A minibinder against Selenoprotein W

A glutamine on a helix of Selenoprotein W lies in the middle of the site considered here, its side chain facing a 94-residue minibinder. Around it are leucines, serines and charged residues, with a short loop and another helix alongside. All the structures and binding outcomes that follow are computed, and none is measured.

Target sequence: MGLQIHVVFCGSCGYKSKFLQLKKSLEVEFPGELEITGEGTQTRSGKFEVVTKDGKVLHSKENGEGFVDNDKLQKIVAWIQAALRK

Starting binder sequence: SPPSRAEAIRYIGKVRWVLIGVEVSLEHLEGAPPESPLPRESVRNIRAAIRRILRALRQLGDEEYAREIRPIVREMRRRLRKIIREARRAARNQ

Structure prediction before any mutation:
């Protein structure tokens, strides 16, 4: 079973490309080790929330972290590395 | 002056992140129906992203890495030119 990550993003805001960029970046870094799913909201939610299936919040635009950039990607990568090592 | 090791790692990370963003954008445009209007903002964003990649390669100063990336960028430009040509052809046929 791979580590399960779910992303909730504003579909009507056009954030699907940002989700796909994150998904592909993580799959390159952790080939075959992740299960990444996404959900685009139909309302203009403004969301970009990255959580594990167990409820750990890896990134939250609502909490003021903005979109994922390379620096924030590296924080997510570091967390995943530690989680997979256990 | 050359970047520190930590700066070099960050520049390489930025190049990889932006390349993946360009790839996702190109795949989206390539998958669109031929009759769809060409989104001019997407074209501008891809061109700007390519310029950011080339700038980051200059700041990194690693010619071996730059030699690996330049062919990828050339192929991305070719794909974008093809998308634009096909959109123009479809517009003429309407």
């Amino acid at each position: 079973m791979g580590l399960q990550i779910h992303v909730v993003f504003c579909g009507s805001c056009g954030y699907k490309s940002k989700f796909l960029q994150l998904k592909k970046s993580l799959e390159v870094e952790f080939p075959g080790e992740l299960e990444i799913t996404g959900e685009g909201t139909q309302t203009r939610s403004g969301k970009f929330e990255v959580v594990t299936k167990d409820g750990k919040v890896l990134h939250s635009k609502e909490n003021g972290e903005g979109f994922v950039d390379n620096d924030k990607l590296q924080k997510i990568v570091a967390w995943i590395q530690a989680a997979l090592r256990k | 002056s050359p970047p520190s090791r930590a700066e070099a790692i960050r520049y390489i990370g930025k190049v990889r992140w932006v390349l993946i963003g360009v790839e996702v954008s190109l795949e989206h445009l390539e998958g669109a129906p031929p009759e769809s209007p060409l989104p001019r903002e997407s074209v501008r964003n891809i061109r700007a992203a390519i310029r950011r990649i080339l700038r980051a390669l200059r700041q990194l100063g690693d010619e071996e890495y730059a030699r690996e990336i330049r062919p990828i960028v050339r192929e991305m430009r070719r794909r974008l030119r093809k998308i634009i040509r096909e959109a123009r052809r479809a517009a003429r046929n309407q």

The starting design meets the target with its first helix, where all the edits fall. Binder Trp17 forms a backbone hydrogen bond with that glutamine, target Gln21, and rests against it and against Leu22, Ser25, Val68, Asp69, Asn70 and Leu73. Binder Ile20 lies over target Gln21, Lys24 and Ser25, binder Val24 meets target Ser17 and Leu20, and binder Glu27 forms a salt bridge with target Lys24.

I20Y yields a binder predicted to grip the target less firmly than the starting design. Isoleucine fits against target Gln21, Lys24 and Ser25, whereas the tyrosine variant cannot be placed reliably. The ring may be too large for that space, and the start remains the best design so far.

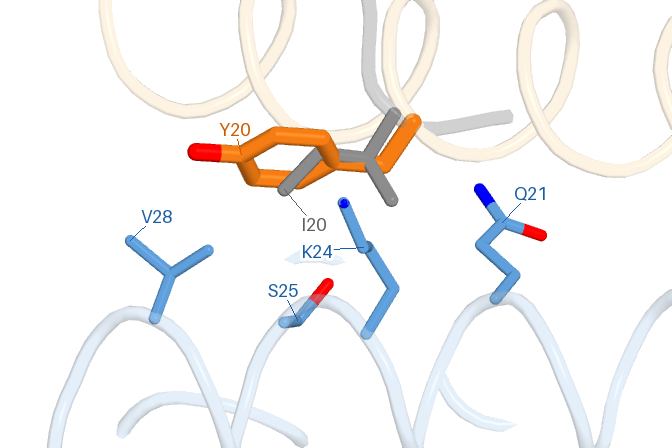
I20Y beside target Gln21, Lys24, Ser25 and Val28, with the old side chain gray, the new one orange and target residues blue. Here and below, any dashes link polar atoms that lie close in one sampled model; some don't hold up in repeat predictions, and the text doesn't count them.

For G21Q, the call is that predicted binding is sharply down. Binder Gly21 only grazes target Gln21, and with glutamine in its place no dependable bound arrangement emerges. Having no side chain, glycine plausibly lets the helices approach closely, and it stays.

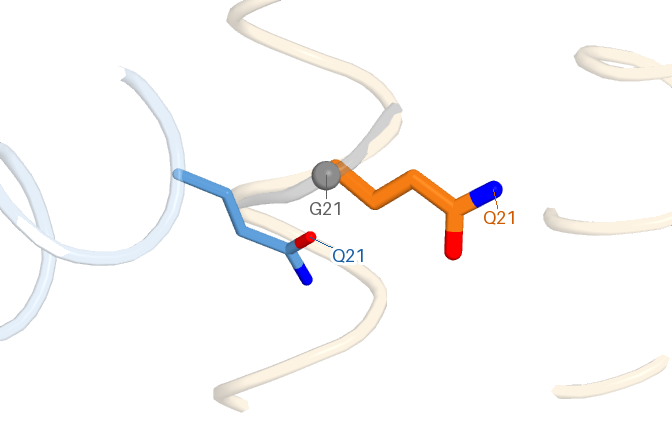
Binder edit G21Q beside target Gln21.

With K14E, computed binding improves on the best design so far. Both lysine and glutamate merely brush target Asn70, so direct contacts do not explain the gain. A long, positively charged side chain may be unwelcome at this edge of the site. The edit is carried forward.

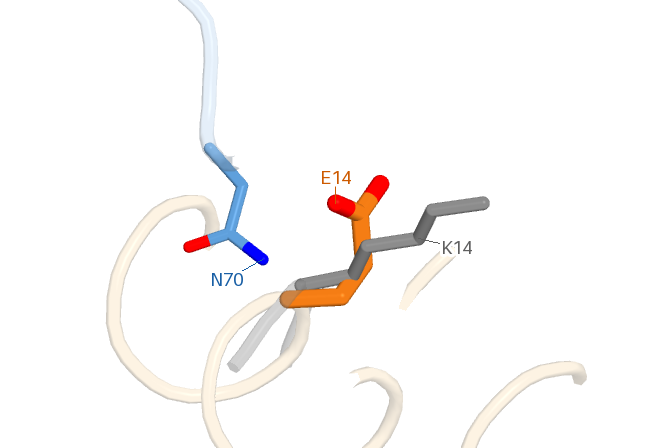
K14E beside target Asn70.

V18N is likely a large improvement in modelled binding over the K14E design. Neither valine nor asparagine keeps a lasting contact with the target, but elsewhere binder Arg10 gains a backbone hydrogen bond with target Asn70. The benefit may therefore be indirect, perhaps a small change in how the helix sits. The best design so far now carries K14E and V18N.

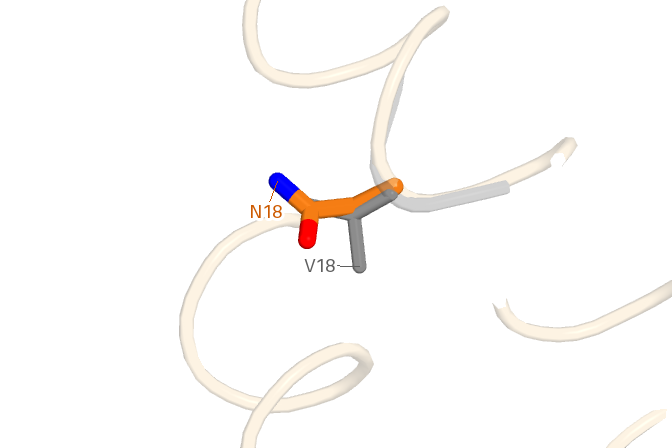
V18N, with no target residue near enough to be drawn.

One would expect the E14S variant to bind about as tightly as the best design so far. Serine skims target Asn70 as glutamate does, and binder Val24 loses its contact with target Ser17 at no evident cost. A negative charge thus seems unnecessary at position 14, although Glu14 is retained.

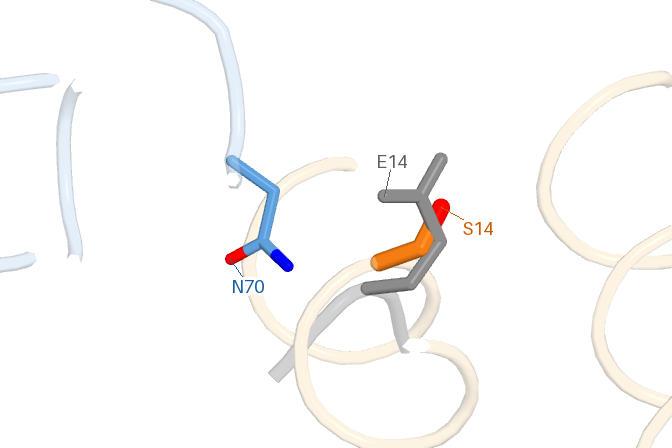
E14S beside target Asn70.

Taken alone, E14D may well leave predicted binding level with the best design so far. The shorter acid turns a glancing contact with target Asn70 into a hydrogen bond. Such bonds often add little at the rim of an interface, where they replace bonds to water, and that may apply here. The edit is not adopted.

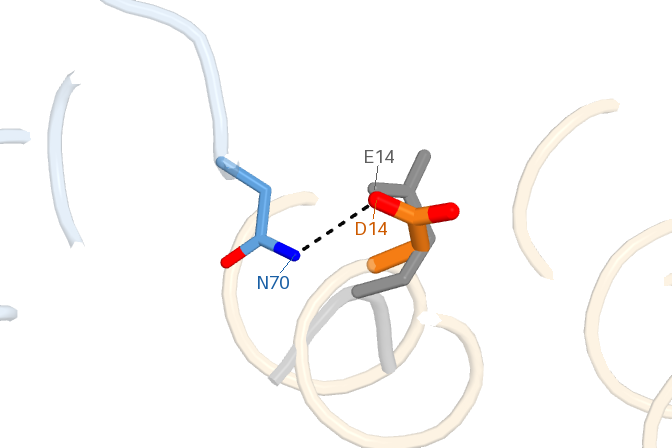
E14D beside target Asn70.

W17H gives a binder modelled to hold the target far less firmly than the best design so far. Histidine keeps the backbone hydrogen bond with target Gln21, adds another hydrogen bond to it, and still lies against Gln21, Asp69 and Asn70. However, it no longer reaches target Leu22, Ser25, Val68 or Leu73. The added polar bond apparently cannot repay the loss of this largely nonpolar surface, and Trp17 stays.

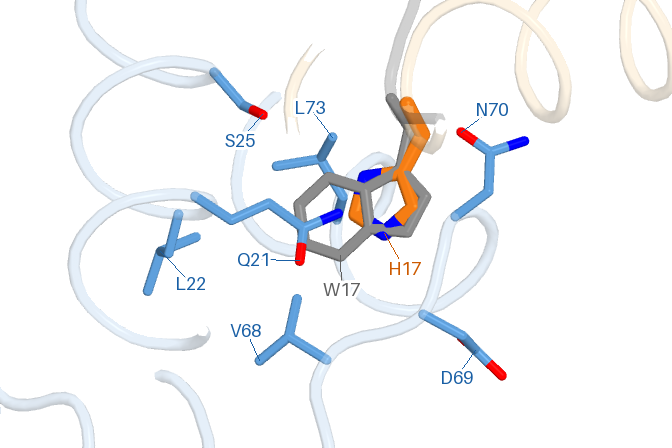
W17H among target Gln21, Leu22, Ser25, Val68, Asp69, Asn70 and Leu73.

The prediction for V24I is that binding is flat. In the best design so far, binder Val24 touches target Ser17, Leu20 and Lys24, and isoleucine exchanges Lys24 for Gln21 while keeping the others. These branched, nonpolar side chains seem to cover the patch about equally well, and valine is kept.

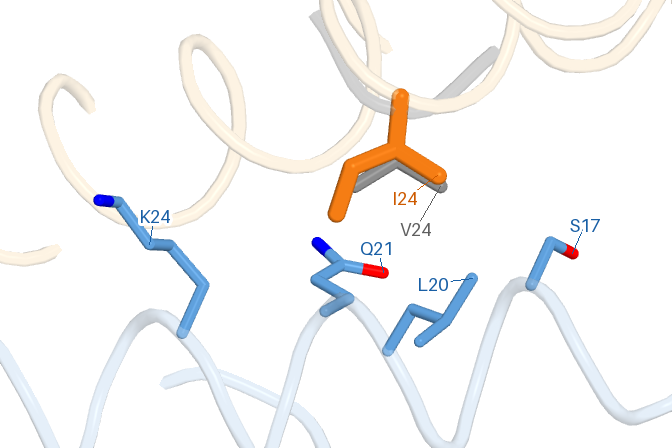
V24I beside target Ser17, Leu20, Gln21 and Lys24.

With G21S, computed binding is greatly weakened relative to the best design so far. Serine, like glycine, makes only slight contact with target Gln21, so the contacts show no clear cause. Together with the glutamine variant, the result suggests that even a small side chain hinders close approach. Binder Gly21 remains.

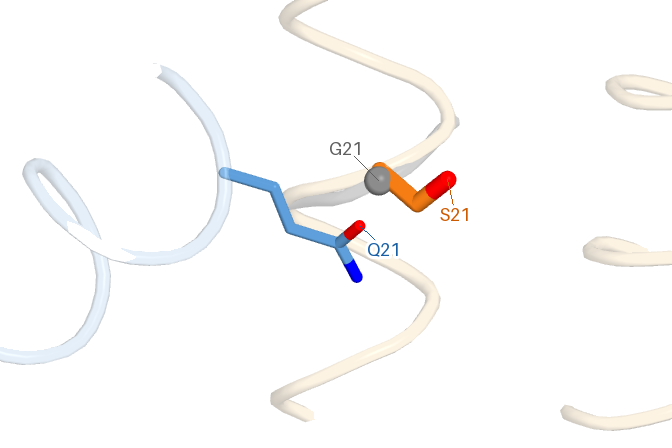
G21S beside target Gln21.

R16P is likely a major setback for predicted binding. In the best design so far, binder Arg16 forms a salt bridge with target Glu29, while proline has no stable contact with the target. Proline also lacks the backbone amide hydrogen that a helix relies on, so it may distort the turn next to binder Trp17. The edit is dropped.

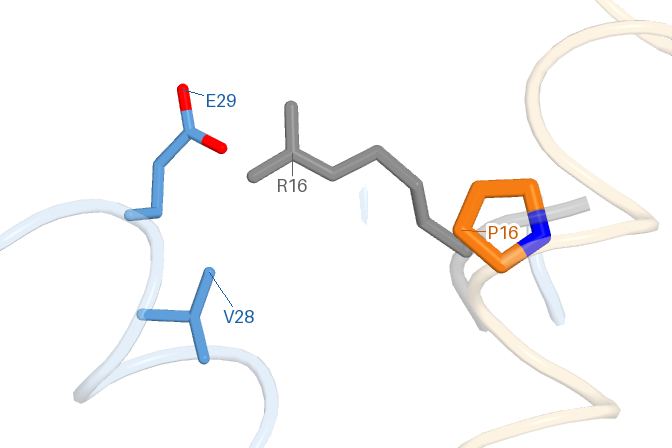
R16P near target Val28 and Glu29.

The R16A variant would be expected to bind about as tightly as the best design so far. Alanine also gives up the salt bridge with target Glu29, but it suits a helix well. This points to backbone disruption as the probable trouble with proline. With nothing gained, Arg16 stays.

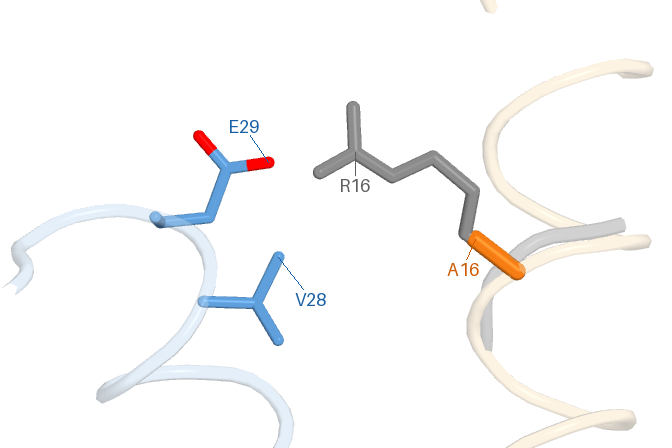
R16A near target Val28 and Glu29.

On its own, H28M is predicted to tighten binding compared with the best design so far. Binder His28 has no persistent partner on the target, whereas methionine settles against target Ser17. Its flexible, nonpolar side chain probably extends the packed surface a turn beyond binder Val24. H28M joins K14E and V18N in the best design so far.

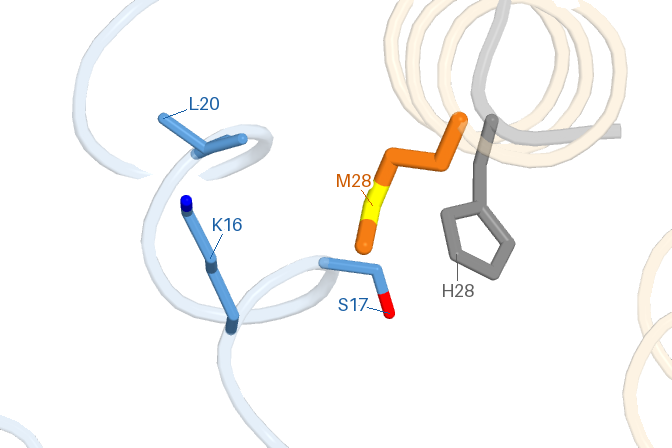
H28M near target Lys16, Ser17 and Leu20.

E27L yields a binder expected to grip the target about as firmly as this updated design. The salt bridge with target Lys24 disappears, and leucine finds no regular contact of its own. Binder Val24 also loses touch with target Lys24, while binder Met28 gains target Leu20. These changes may offset one another, and Glu27 is retained.

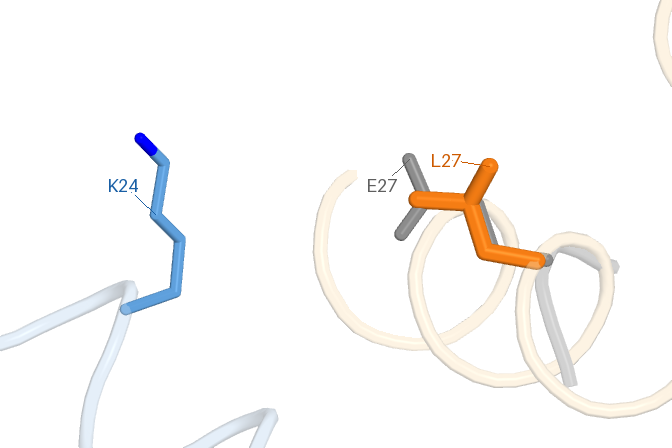
E27L beside target Lys24.

For R16N, the computed call is that binding holds level with the best design so far. Asparagine loses the salt bridge with target Glu29 and puts nothing in its place, which again suggests that the ion pair contributes little. The edit is set aside.

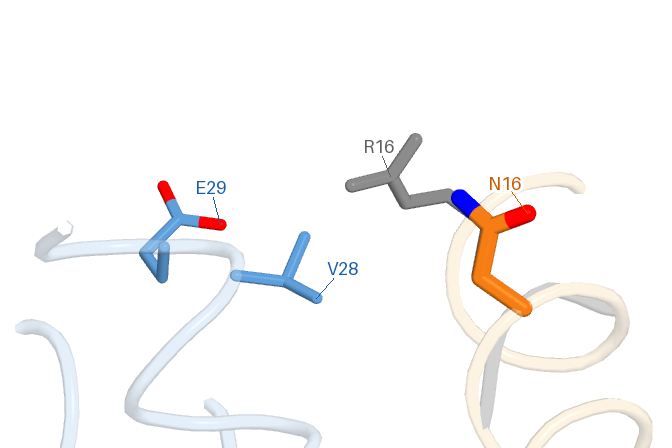
R16N near target Val28 and Glu29.

With G21T, modelled binding falls far below that of the best design so far. Where glycine sits lightly against target Gln21, threonine leaves the complex without a trustworthy geometry. Crowding is a reasonable inference, as it is for glutamine and serine, and glycine is kept.

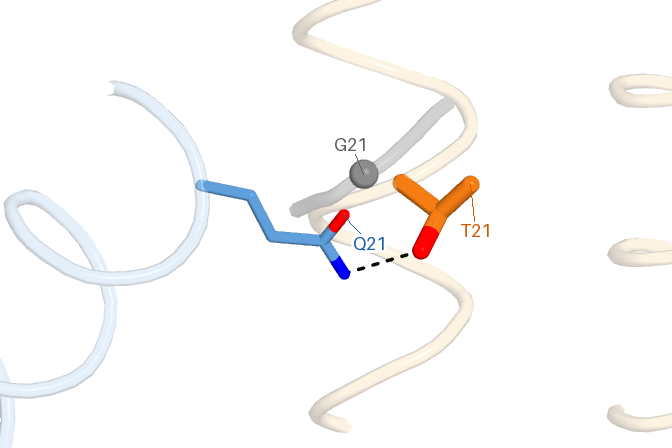
G21T beside target Gln21.

R16E is likely a wash, with predicted binding close to that of the best design so far. Reversing the charge removes the salt bridge with target Glu29, and the new glutamate makes no sustained contact. It can presumably point into solvent and escape repulsion. Arg16 remains in place.

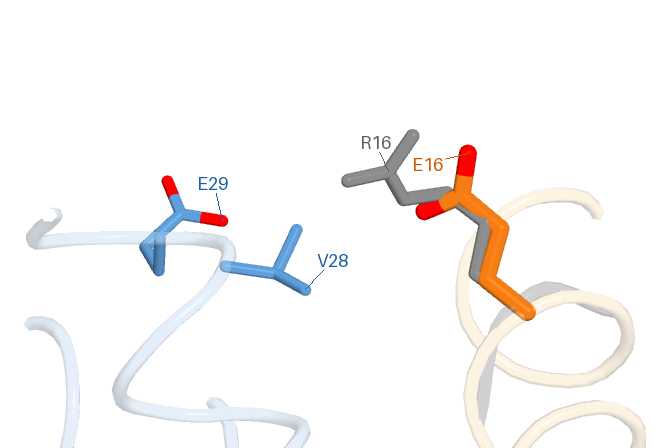
R16E near target Val28 and Glu29.

One would expect the E14T variant to bind much as the best design so far does. Threonine, like glutamate, only just reaches target Asn70. Since acidic and neutral polar residues fare alike here, the earlier gain probably comes from removing lysine. Glu14 stays.

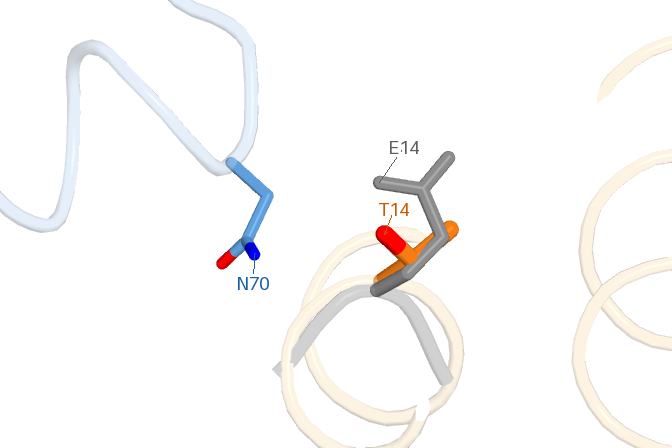
E14T beside target Asn70.

Taken alone, the W17F variant may well match the best design so far in predicted binding. Phenylalanine loses target Leu22 but keeps the backbone hydrogen bond with Gln21 and the packing against Gln21, Ser25, Val68, Asp69, Asn70 and Leu73. A nonpolar ring that still reaches Val68 and Leu73, as histidine does not, appears to be sufficient. Trp17 is retained.

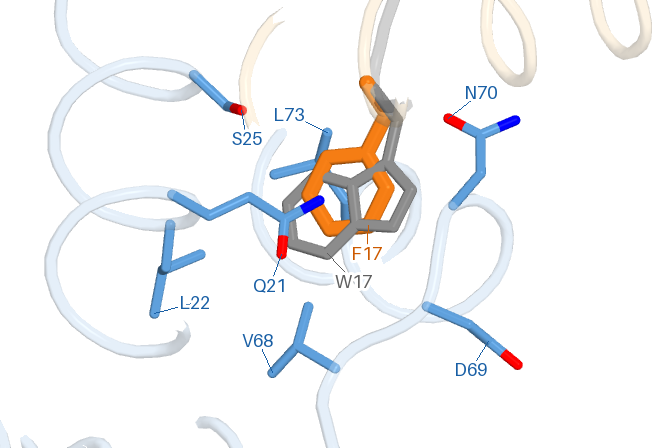
W17F among target Gln21, Leu22, Ser25, Val68, Asp69, Asn70 and Leu73.

The best design overall carries K14E, V18N and H28M. It is predicted to bind far better than the start, and its interface is modelled with confidence.

Final binder sequence: SPPSRAEAIRYIGEVRWNLIGVEVSLEMLEGAPPESPLPRESVRNIRAAIRRILRALRQLGDEEYAREIRPIVREMRRRLRKIIREARRAARNQ

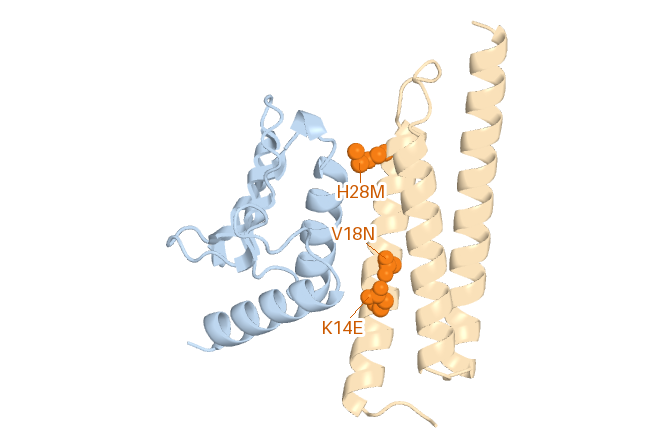
The whole final complex, with the target pale blue, the binder pale orange and the side chains that differ from the start as orange spheres.

Against this target, the predictions favor a helix with a large nonpolar aromatic residue at binder position 17, either tryptophan or phenylalanine, spanning from target Gln21 to Val68 and Leu73. They favor glycine at position 21 and a nonpolar strip along the target helix, made of isoleucine at 20, valine or isoleucine at 24 and methionine at 28. Asparagine is preferred to valine at 18, possibly because it helps binder Arg10 bond with target Asn70, and position 14 accepts an acidic or small polar residue. The salt bridges from binder positions 16 and 27 can each be given up with little predicted change. The choices to avoid, on these predictions, are lysine at 14, proline at 16, histidine at 17, tyrosine at 20 and, judging by every replacement tried, any side chain at 21.